# Side-chain swaps in a nanobody designed against a cold-shock domain

The target is a cold-shock DNA-binding domain protein from Pediococcus.

Target sequence: MGNLETGTVTSFDKTKGYGFIELDNGEKAFVHYSAVQSDDFKTLDENEVVQLMVAEGPKGLVAVKVFRKGEQD

Starting nanobody, numbered sequentially along the chain: EVQLQASGGGLVQPGGSLRLSCAASGITDSIIGMSWYRQAPGKQREVVATIPLFGLKRYQDSVEGRFTISRDMAKNTVYLQMNSLKPEDTAVYFCNADLWGGESREYWGQGTQVTVSS

Predicted complex (target, then binder):
Amino acid sequence: MGNLETGTVTSFDKTKGYGFIELDNGEKAFVHYSAVQSDDFKTLDENEVVQLMVAEGPKGLVAVKVFRKGEQD
Amino acid sequence: EVQLQASGGGLVQPGGSLRLSCAASGITDSIIGMSWYRQAPGKQREVVATIPLFGLKRYQDSVEGRFTISRDMAKNTVYLQMNSLKPEDTAVYFCNADLWGGESREYWGQGTQVTVSS
């Protein structure tokens, strides 16, 4: 596992299942709902603070794993 | 100038099929997702299918198994294959694109009418 970053969900369309997370350094990462680490419904809320692992993708930073507050493991 | 041109609508009997196309031109930023919406008379516009840049396609429950969204990256074109059409699928269908170039921007195509009637 790589290092965890902290970020804030700046947008997430629950119907389309994707959006963006802004890292503390101001960079933005694309997030798809499948990256959300949850046993329940995979979603995110706008302005939610999360921990995430990012990778450099072809079009910029991509969230590869996202951990919601209260989804600690 | 970003333009989305939707086509492929028409009149079809129940159980029939149609294939919608949406060609994007004037793209200067990355397309991060494309979607098909529909709006029936007197109803709110709703997402029917979405294909993101990364990750899984998504479908409205009422069309899953009958509709397929696909994409031709070389042509900047998204398709909606609609099979087993029902009268309740009658609507104006719109394509939609989300672009990212420092800010998120959303673009809409002109609607194409789909009518399913016996």

All structures and binding outcomes described here are computational predictions, and none has been measured in an experiment.

## 1. G33→K, L56→Y and D98→H

The first mutant combines G33→K in the binder's CDR1 loop, L56→Y in CDR2 and D98→H in CDR3, and is predicted to bind more weakly than the starting design. The swaps add bulk and shift the charge in the positive direction. Neither nanobody can be placed reliably on the target, so contacts cannot explain the difference. The starting design remains the incumbent, the best design so far and the parent of the next mutant.

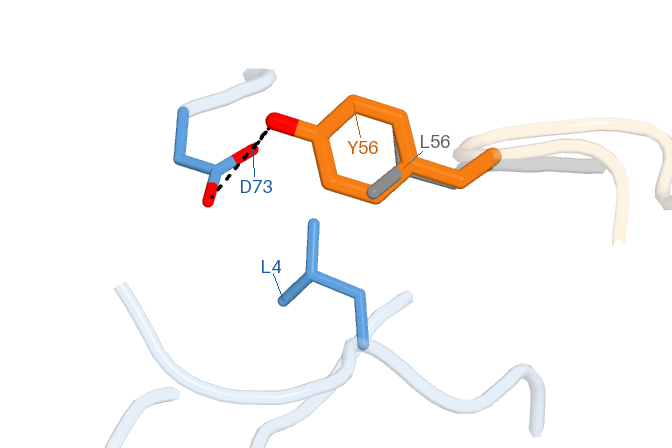
L56→Y with target L4 and D73, the old binder laid onto the new pose; old side chains are gray, new ones orange and target residues blue. Throughout, dashed lines are the polar contacts of just the one model drawn; a bond that most other predictions lack is treated as absent in the text.

## 2. P52→D, L56→F and D98→G

Together, P52→D and L56→F in CDR2 and D98→G in CDR3 are computed to be unfavorable. CDR2 trades a rigid proline for an acid and gains an aromatic ring, while CDR3 loses an acid. The binding geometry is still uncertain, and no single swap can be blamed.

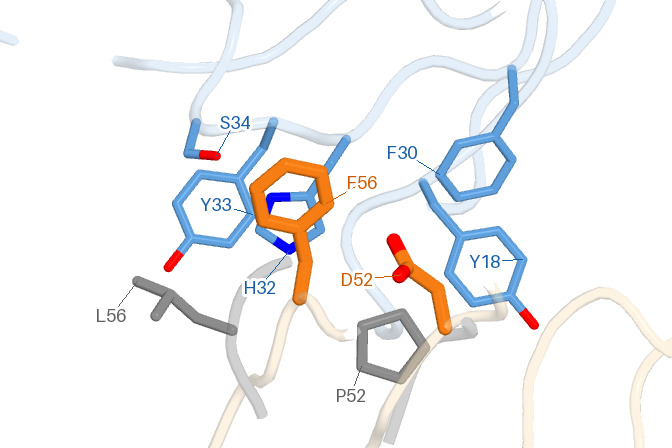
P52→D and L56→F, shown with target Y18, F30, H32, Y33 and S34.

## 3. P52→K

With P52→K alone, predicted binding is reduced. Lysine brings a long, flexible, positively charged side chain into CDR2. Charges of both signs have now appeared here in inferior mutants, which may mean that the position suits neither, although there is no dependable pose against which to check this.

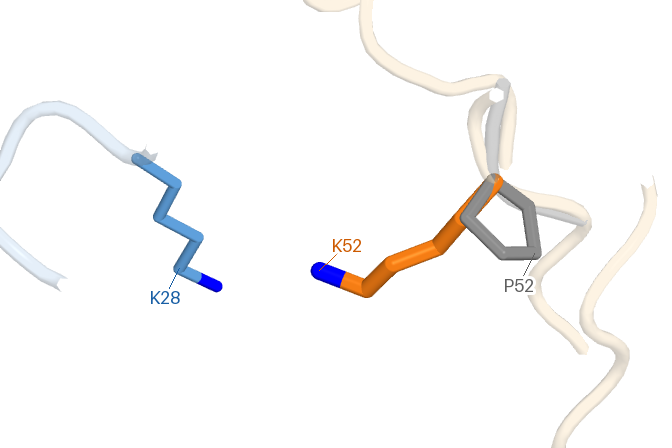
P52→K and target K28, with the old binder superposed on the new pose.

## 4. I32→W

The CDR1 swap I32→W leaves predicted binding essentially unchanged. Tryptophan offers a much broader hydrophobic face than isoleucine, yet the nanobody still finds no well-defined orientation. The incumbent keeps I32.

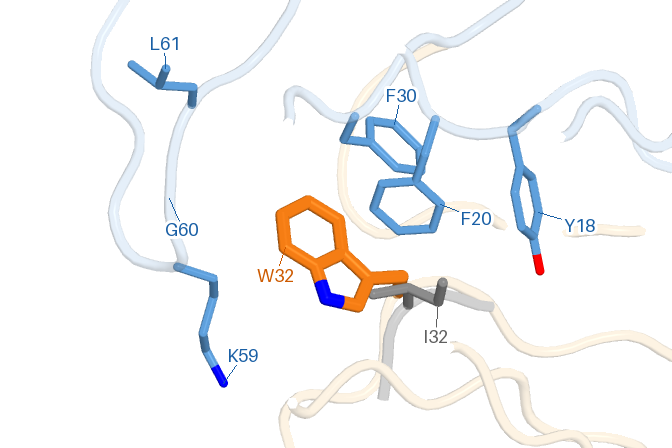
I32→W, shown with target Y18, F20, F30, K59, G60 and L61.

## 5. S35→M

S35→M, at the end of CDR1, is predicted to be damaging. A small hydroxyl-bearing residue gives way to a longer, nonpolar one. The modelled complex is too uncertain to show whether size or polarity matters more.

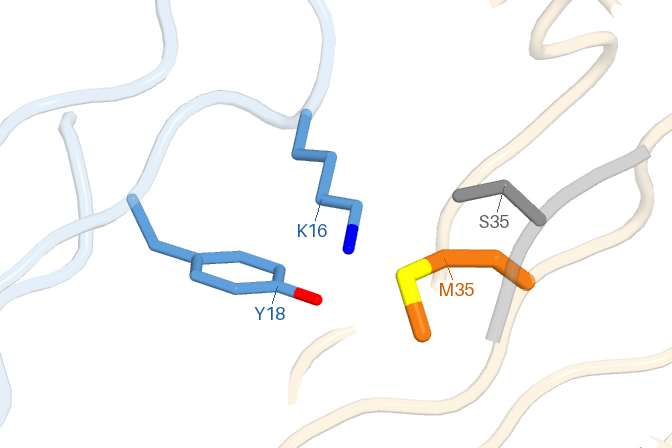
S35→M, shown with target K16 and Y18.

## 6. I32→L, S35→N and L56→F

The mutant carrying I32→L and S35→N in CDR1 and L56→F in CDR2 is inferior to the incumbent by the score. Each swap preserves the broad character of its residue, hydrophobic or polar, while changing its shape. No trustworthy contacts emerge to account for the decline.

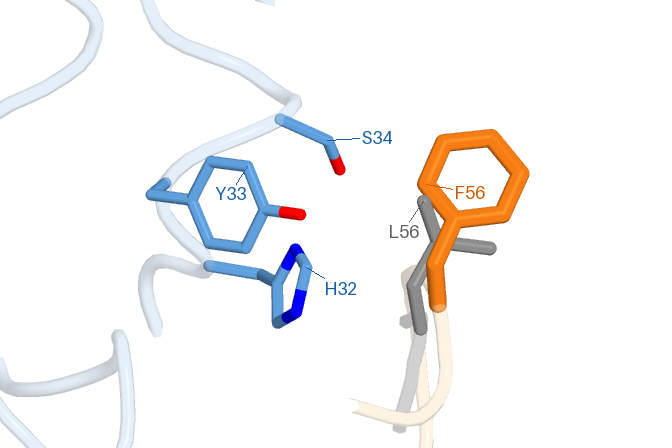
L56→F, shown with target H32, Y33 and S34.

## 7. N96→F

At the base of CDR3, N96→F is computed to be unfavorable. It replaces an amide that can donate and accept hydrogen bonds with a bulky nonpolar ring. The position may prefer a compact polar group, but the unresolved pose leaves that a chemical inference.

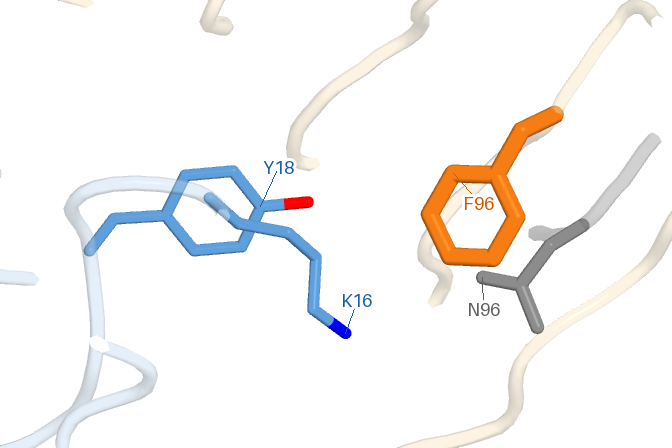
N96→F, shown with target K16 and Y18.

## 8. R58→V

R58→V in CDR2 is predicted to be tolerated, with no clear gain or loss. Exchanging the long, charged arginine for a short branched residue does not settle the nanobody on the target, and the swap is not kept.

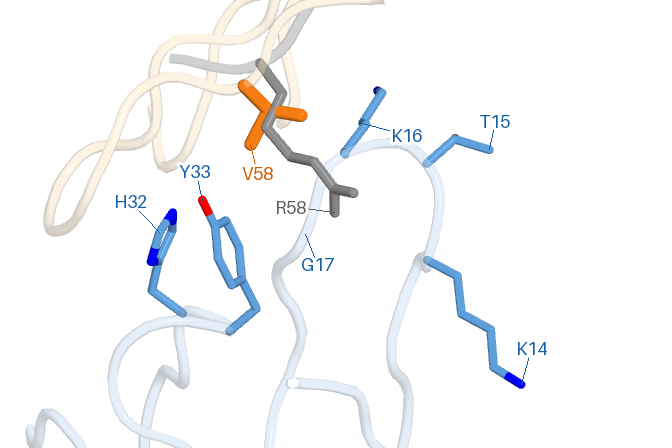
R58→V, shown with target K14, T15, K16, G17, H32 and Y33.

## 9. T50→Y

The T50→Y mutant is predicted to bind more weakly than the incumbent. This position at the start of CDR2 retains a hydroxyl, but now carries it at the far end of a large ring. Crowding is a possible cause, though neither structure is certain enough to show it.

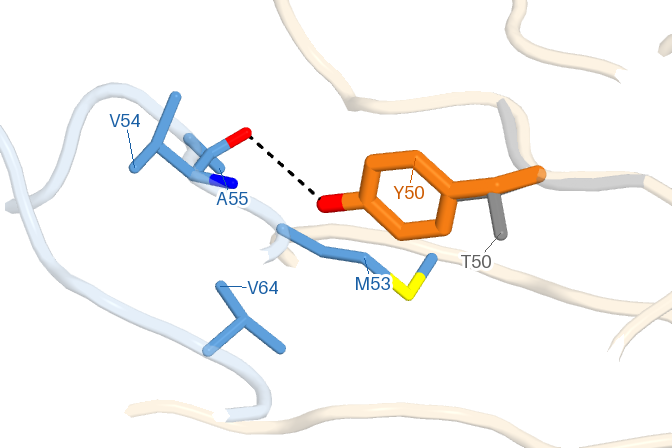
T50→Y with target M53, V54, A55 and V64, the old binder overlaid on the new pose.

## 10. S30→E, P52→A and R58→K

With S30→E in CDR1 and both P52→A and R58→K in CDR2, predicted binding is greatly improved. For the first time the nanobody adopts a credible pose. Binder E30 lies against target K59, binder A52 meets the rings of target Y18 and F30, and binder K58 rests on target G17 and Y33.

A small nonpolar methyl group plausibly suits this aromatic surface better than proline or the charged residues tried at position 52, and glutamate complements a target lysine. Because the swaps arrive together, however, none can be given the credit alone. All three are carried forward in the new incumbent.

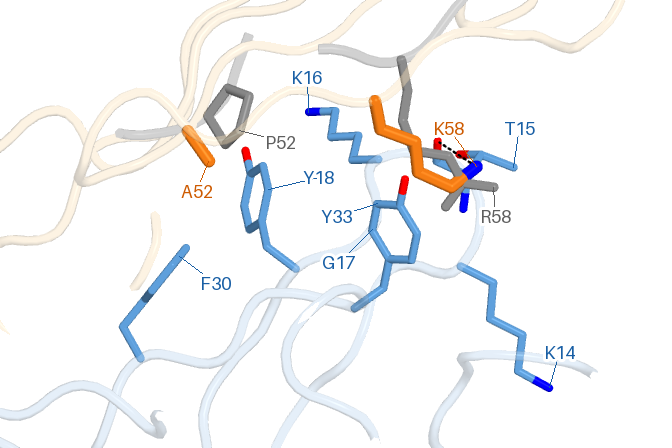
R58→K and P52→A, shown with target K14, T15, K16, G17, Y18, F30 and Y33.

## 11. G33→L, S35→E and N96→Y

Combining G33→L and S35→E in CDR1 with N96→Y in CDR3 is predicted to be severely damaging. In the incumbent, binder G33 grazes target Y18, binder S35 grazes target K16, and binder N96 forms a hydrogen bond with that lysine. The mutant loses its defined pose altogether. All three replacements are larger, so overfilling the space around target K16 and Y18 is a reasonable explanation, even though glutamate might be expected to attract the lysine.

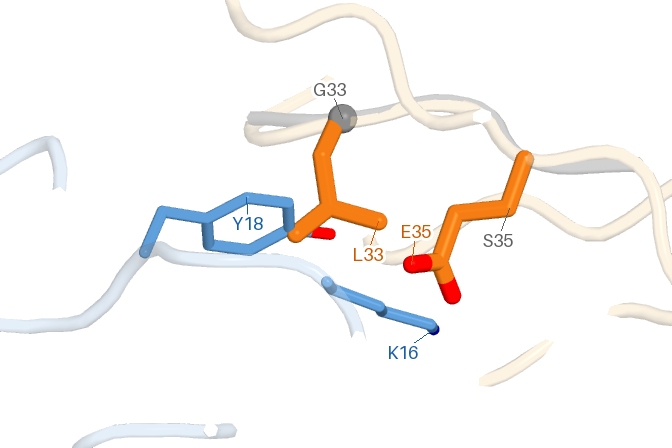
G33→L and S35→E with target K16 and Y18, the mutant laid onto the earlier design's pose.

## 12. S104→T

The conservative CDR3 swap S104→T is predicted to be advantageous. Serine has no consistent contact with the target, whereas threonine, with its extra methyl group, just reaches target F20. Binder W100 also gains packing against the same ring. Since the threonine's own contact is so light, the benefit may come from shaping CDR3 so that the tryptophan sits better. This mutant becomes the incumbent.

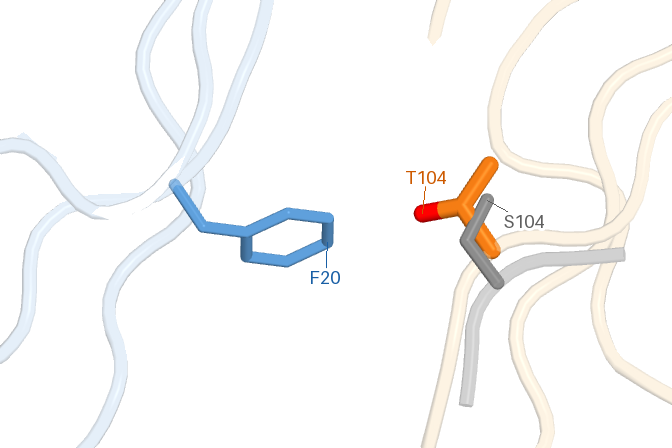
S104→T, shown with target F20.

## 13. S35→Q, W100→Q and E106→S

Predicted binding is about the same after S35→Q in CDR1 together with W100→Q and E106→S in CDR3. Binder Q35 reaches further than serine, lying against target K16 and hydrogen bonding to target Y18. Binder Q100 retains the tryptophan's contact with target F20 but not with K28, and binder S106 only brushes target K16, where glutamate made a salt bridge.

Elsewhere, target K16 loses its contact with binder Y37 and its hydrogen bond to binder N96, and target Y18 loses contact with binder T50. The gains may offset the losses, but the individual effects cannot be separated. The incumbent stands.

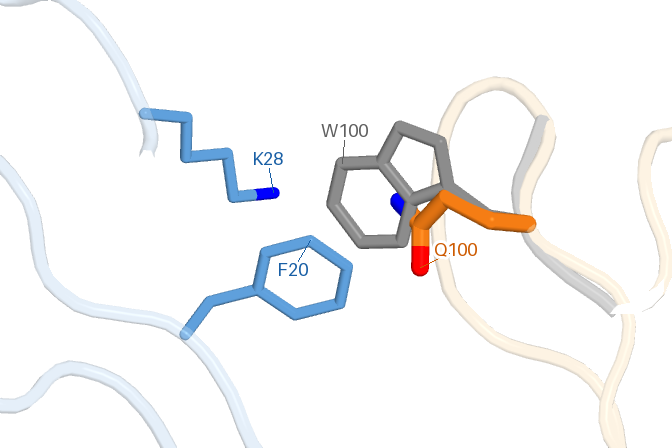
W100→Q, shown with target F20 and K28.

## 14. E106→Q

On its own, E106→Q is predicted to be tolerated, without improving on the incumbent. The neutral amide is close to glutamate in size, but the salt bridge to target K16 dwindles to a glancing contact. That bridge therefore seems to contribute little, perhaps because the lysine has other polar partners in CDR3. The previous mutant, which also lacks it, fits this reading. E106 is retained.

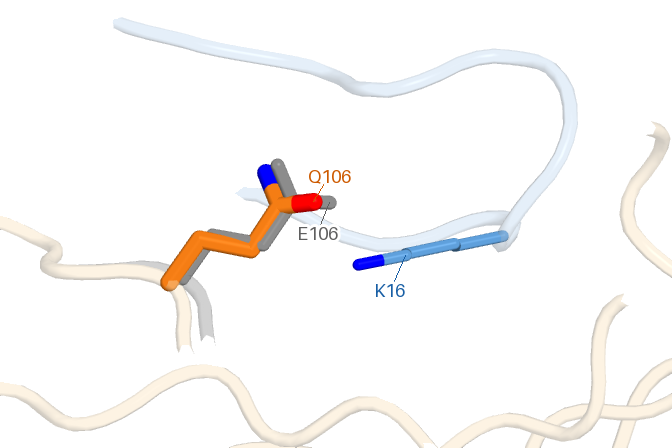
E106→Q, shown with target K16.

## 15. F54→Y

The CDR2 mutant F54→Y is predicted to bind more tightly. Phenylalanine sits against target F30 and V62. Tyrosine keeps the V62 contact, exchanges F30 for target P58, and forms a hydrogen bond to the backbone of target K59. The added hydroxyl probably lets the residue anchor to this target loop while its ring continues to cover nonpolar surface. Y54 is carried forward in the new incumbent.

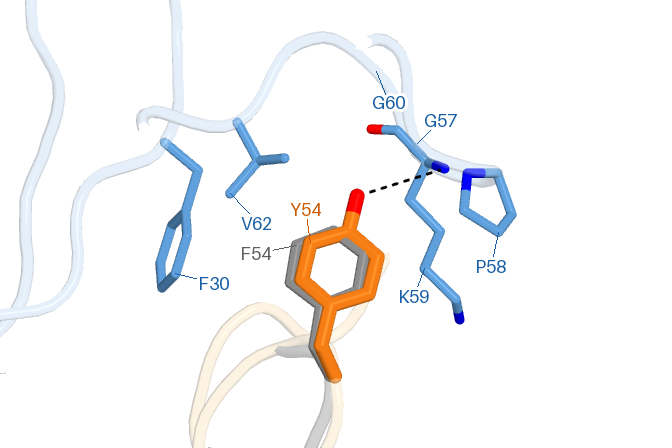
F54→Y, shown with target F30, G57, P58, K59, G60 and V62.

## 16. G33→S, S35→A and K57→R

G33→S and S35→A in CDR1, joined by K57→R in CDR2, give a mutant that is inferior by the score. Binder S33 meets target Y18 more fully than glycine does. Like the residues they replace, binder A35 only skims target K16, and binder R57 only skims target H32 and Y33.

Binder K58 gains a hydrogen bond to the backbone of target T15, and binder D98 gains packing against target K16, but binder T50 and A52 both lose contact with target Y18. One interpretation is that the serine interferes with the fit between that ring and CDR2, although no mutant isolates it. The swaps are discarded.

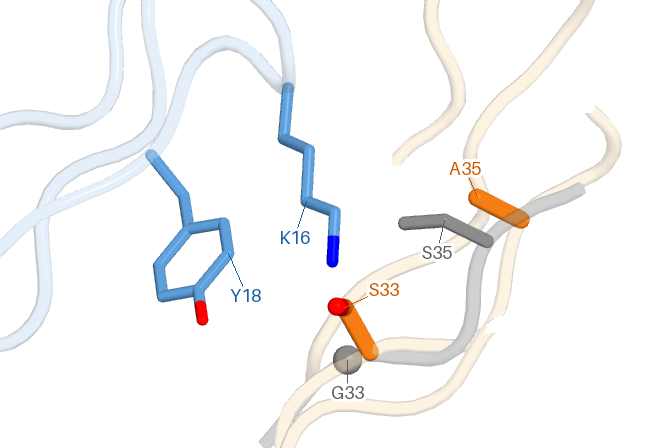
G33→S and S35→A, shown with target K16 and Y18.

## 17. E30→W

E30→W in CDR1 reduces predicted binding. Tryptophan still lies along target K59, but cannot reproduce the salt bridge that glutamate makes with it in the incumbent. The hydrogen bond from binder Y54 to the backbone of that lysine also disappears, and a new contact between binder I32 and target F30 apparently does not compensate. The result suggests that charge pairing matters more than bulk at position 30.

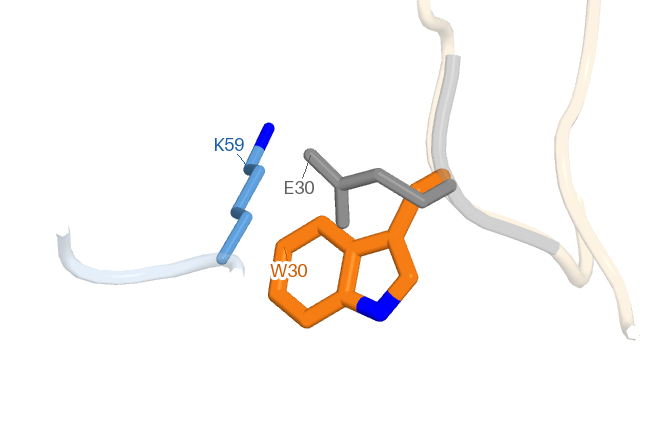
E30→W, shown with target K59.

## 18. I32→L, L56→V and N96→R

The combination of I32→L, L56→V and N96→R, one swap in each CDR, is computed to be highly unfavorable. In the incumbent, binder I32 lies against target Y18 and F20, binder L56 covers target H32, and binder N96 hydrogen bonds to target K16. The mutant can no longer be positioned with confidence.

Arginine is a natural suspect, since it would bring a large cation beside a target lysine, and every mutant with a larger residue at position 96 has fared poorly. The altered shapes at positions 32 and 56 could also contribute.

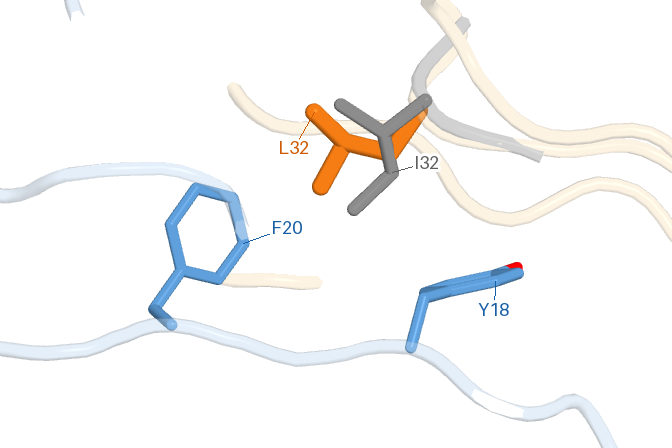
I32→L with target Y18 and F20, the mutant superposed on the earlier design's pose.

## 19. T50→D

After the single CDR2 swap T50→D, predicted binding is sharply reduced. The contacts do not explain this. Aspartate touches target K16 and Y18 just as threonine does, while binder K58 gains a hydrogen bond to the backbone of target T15 and binder D98 gains packing on target K16. Possibly the cost of stripping water from a carboxylate beside an aromatic ring outweighs any attraction to the lysine. T50 is kept.

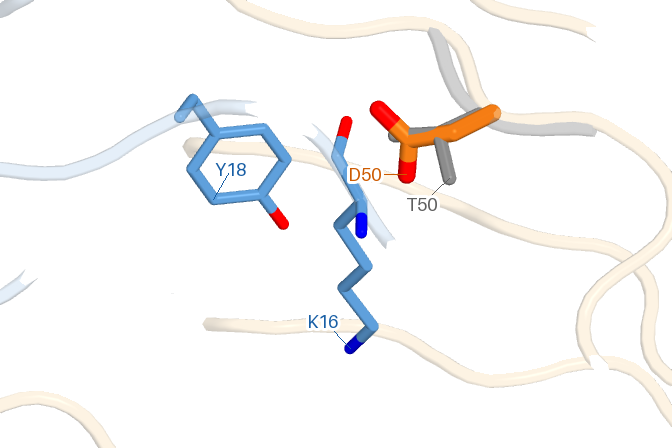
T50→D, shown with target K16 and Y18.

## The resulting design and what the target favors

The best design overall is mutant 15, which carries S30→E, P52→A, F54→Y, R58→K and S104→T. It is far superior to the starting nanobody by the score, and its interface is predicted with moderate confidence.

Final sequence: EVQLQASGGGLVQPGGSLRLSCAASGITDEIIGMSWYRQAPGKQREVVATIALYGLKKYQDSVEGRFTISRDMAKNTVYLQMNSLKPEDTAVYFCNADLWGGETREYWGQGTQVTVSS

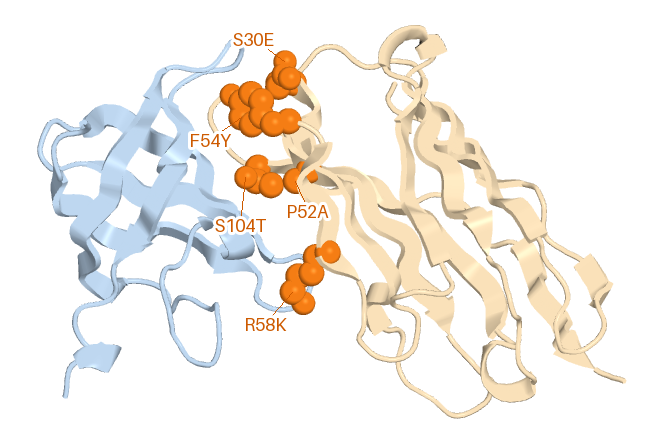
The whole final complex, with the target in pale blue, the binder in pale orange and the side chains that differ from the start as orange spheres.

The predictions favor a binder that covers the aromatic residues of the target's strands with closely fitting, largely nonpolar side chains. Binder I32, T50 and A52 gather around target Y18, binder I32 and W100 meet target F20, and binder L53 and L56 cover target F30 and H32, respectively. Binder K58 extends the interface to target G17 and Y33. Threonine is preferred to serine at binder position 104, possibly because it helps CDR3 engage target F20.

Two target lysines provide the main polar attachments. At K59, the predictions favor a glutamate at binder position 30 to pair with the charge, and a tyrosine at position 54 to hydrogen bond to the backbone. Target K16 takes a hydrogen bond from binder N96 and a salt bridge from binder D98, which also hydrogen bonds to target Y18; the further bridge from binder E106 appears dispensable. The binder's framework contributes here too, with Y37 against target K16 and V47 against target T15.

The predictions generally disfavor bulk or new charge near target K16 and Y18. Binder positions 50, 52 and 96 do best with compact, uncharged threonine, alanine and asparagine. Glycine is the safest choice at position 33, although that evidence comes only from combined swaps, and serine is safest at 35, although glutamine is tolerated in one combination. A nearby target lysine is not sufficient reason to add an acid: the predictions favor one at position 30 and strongly disfavor one at position 50.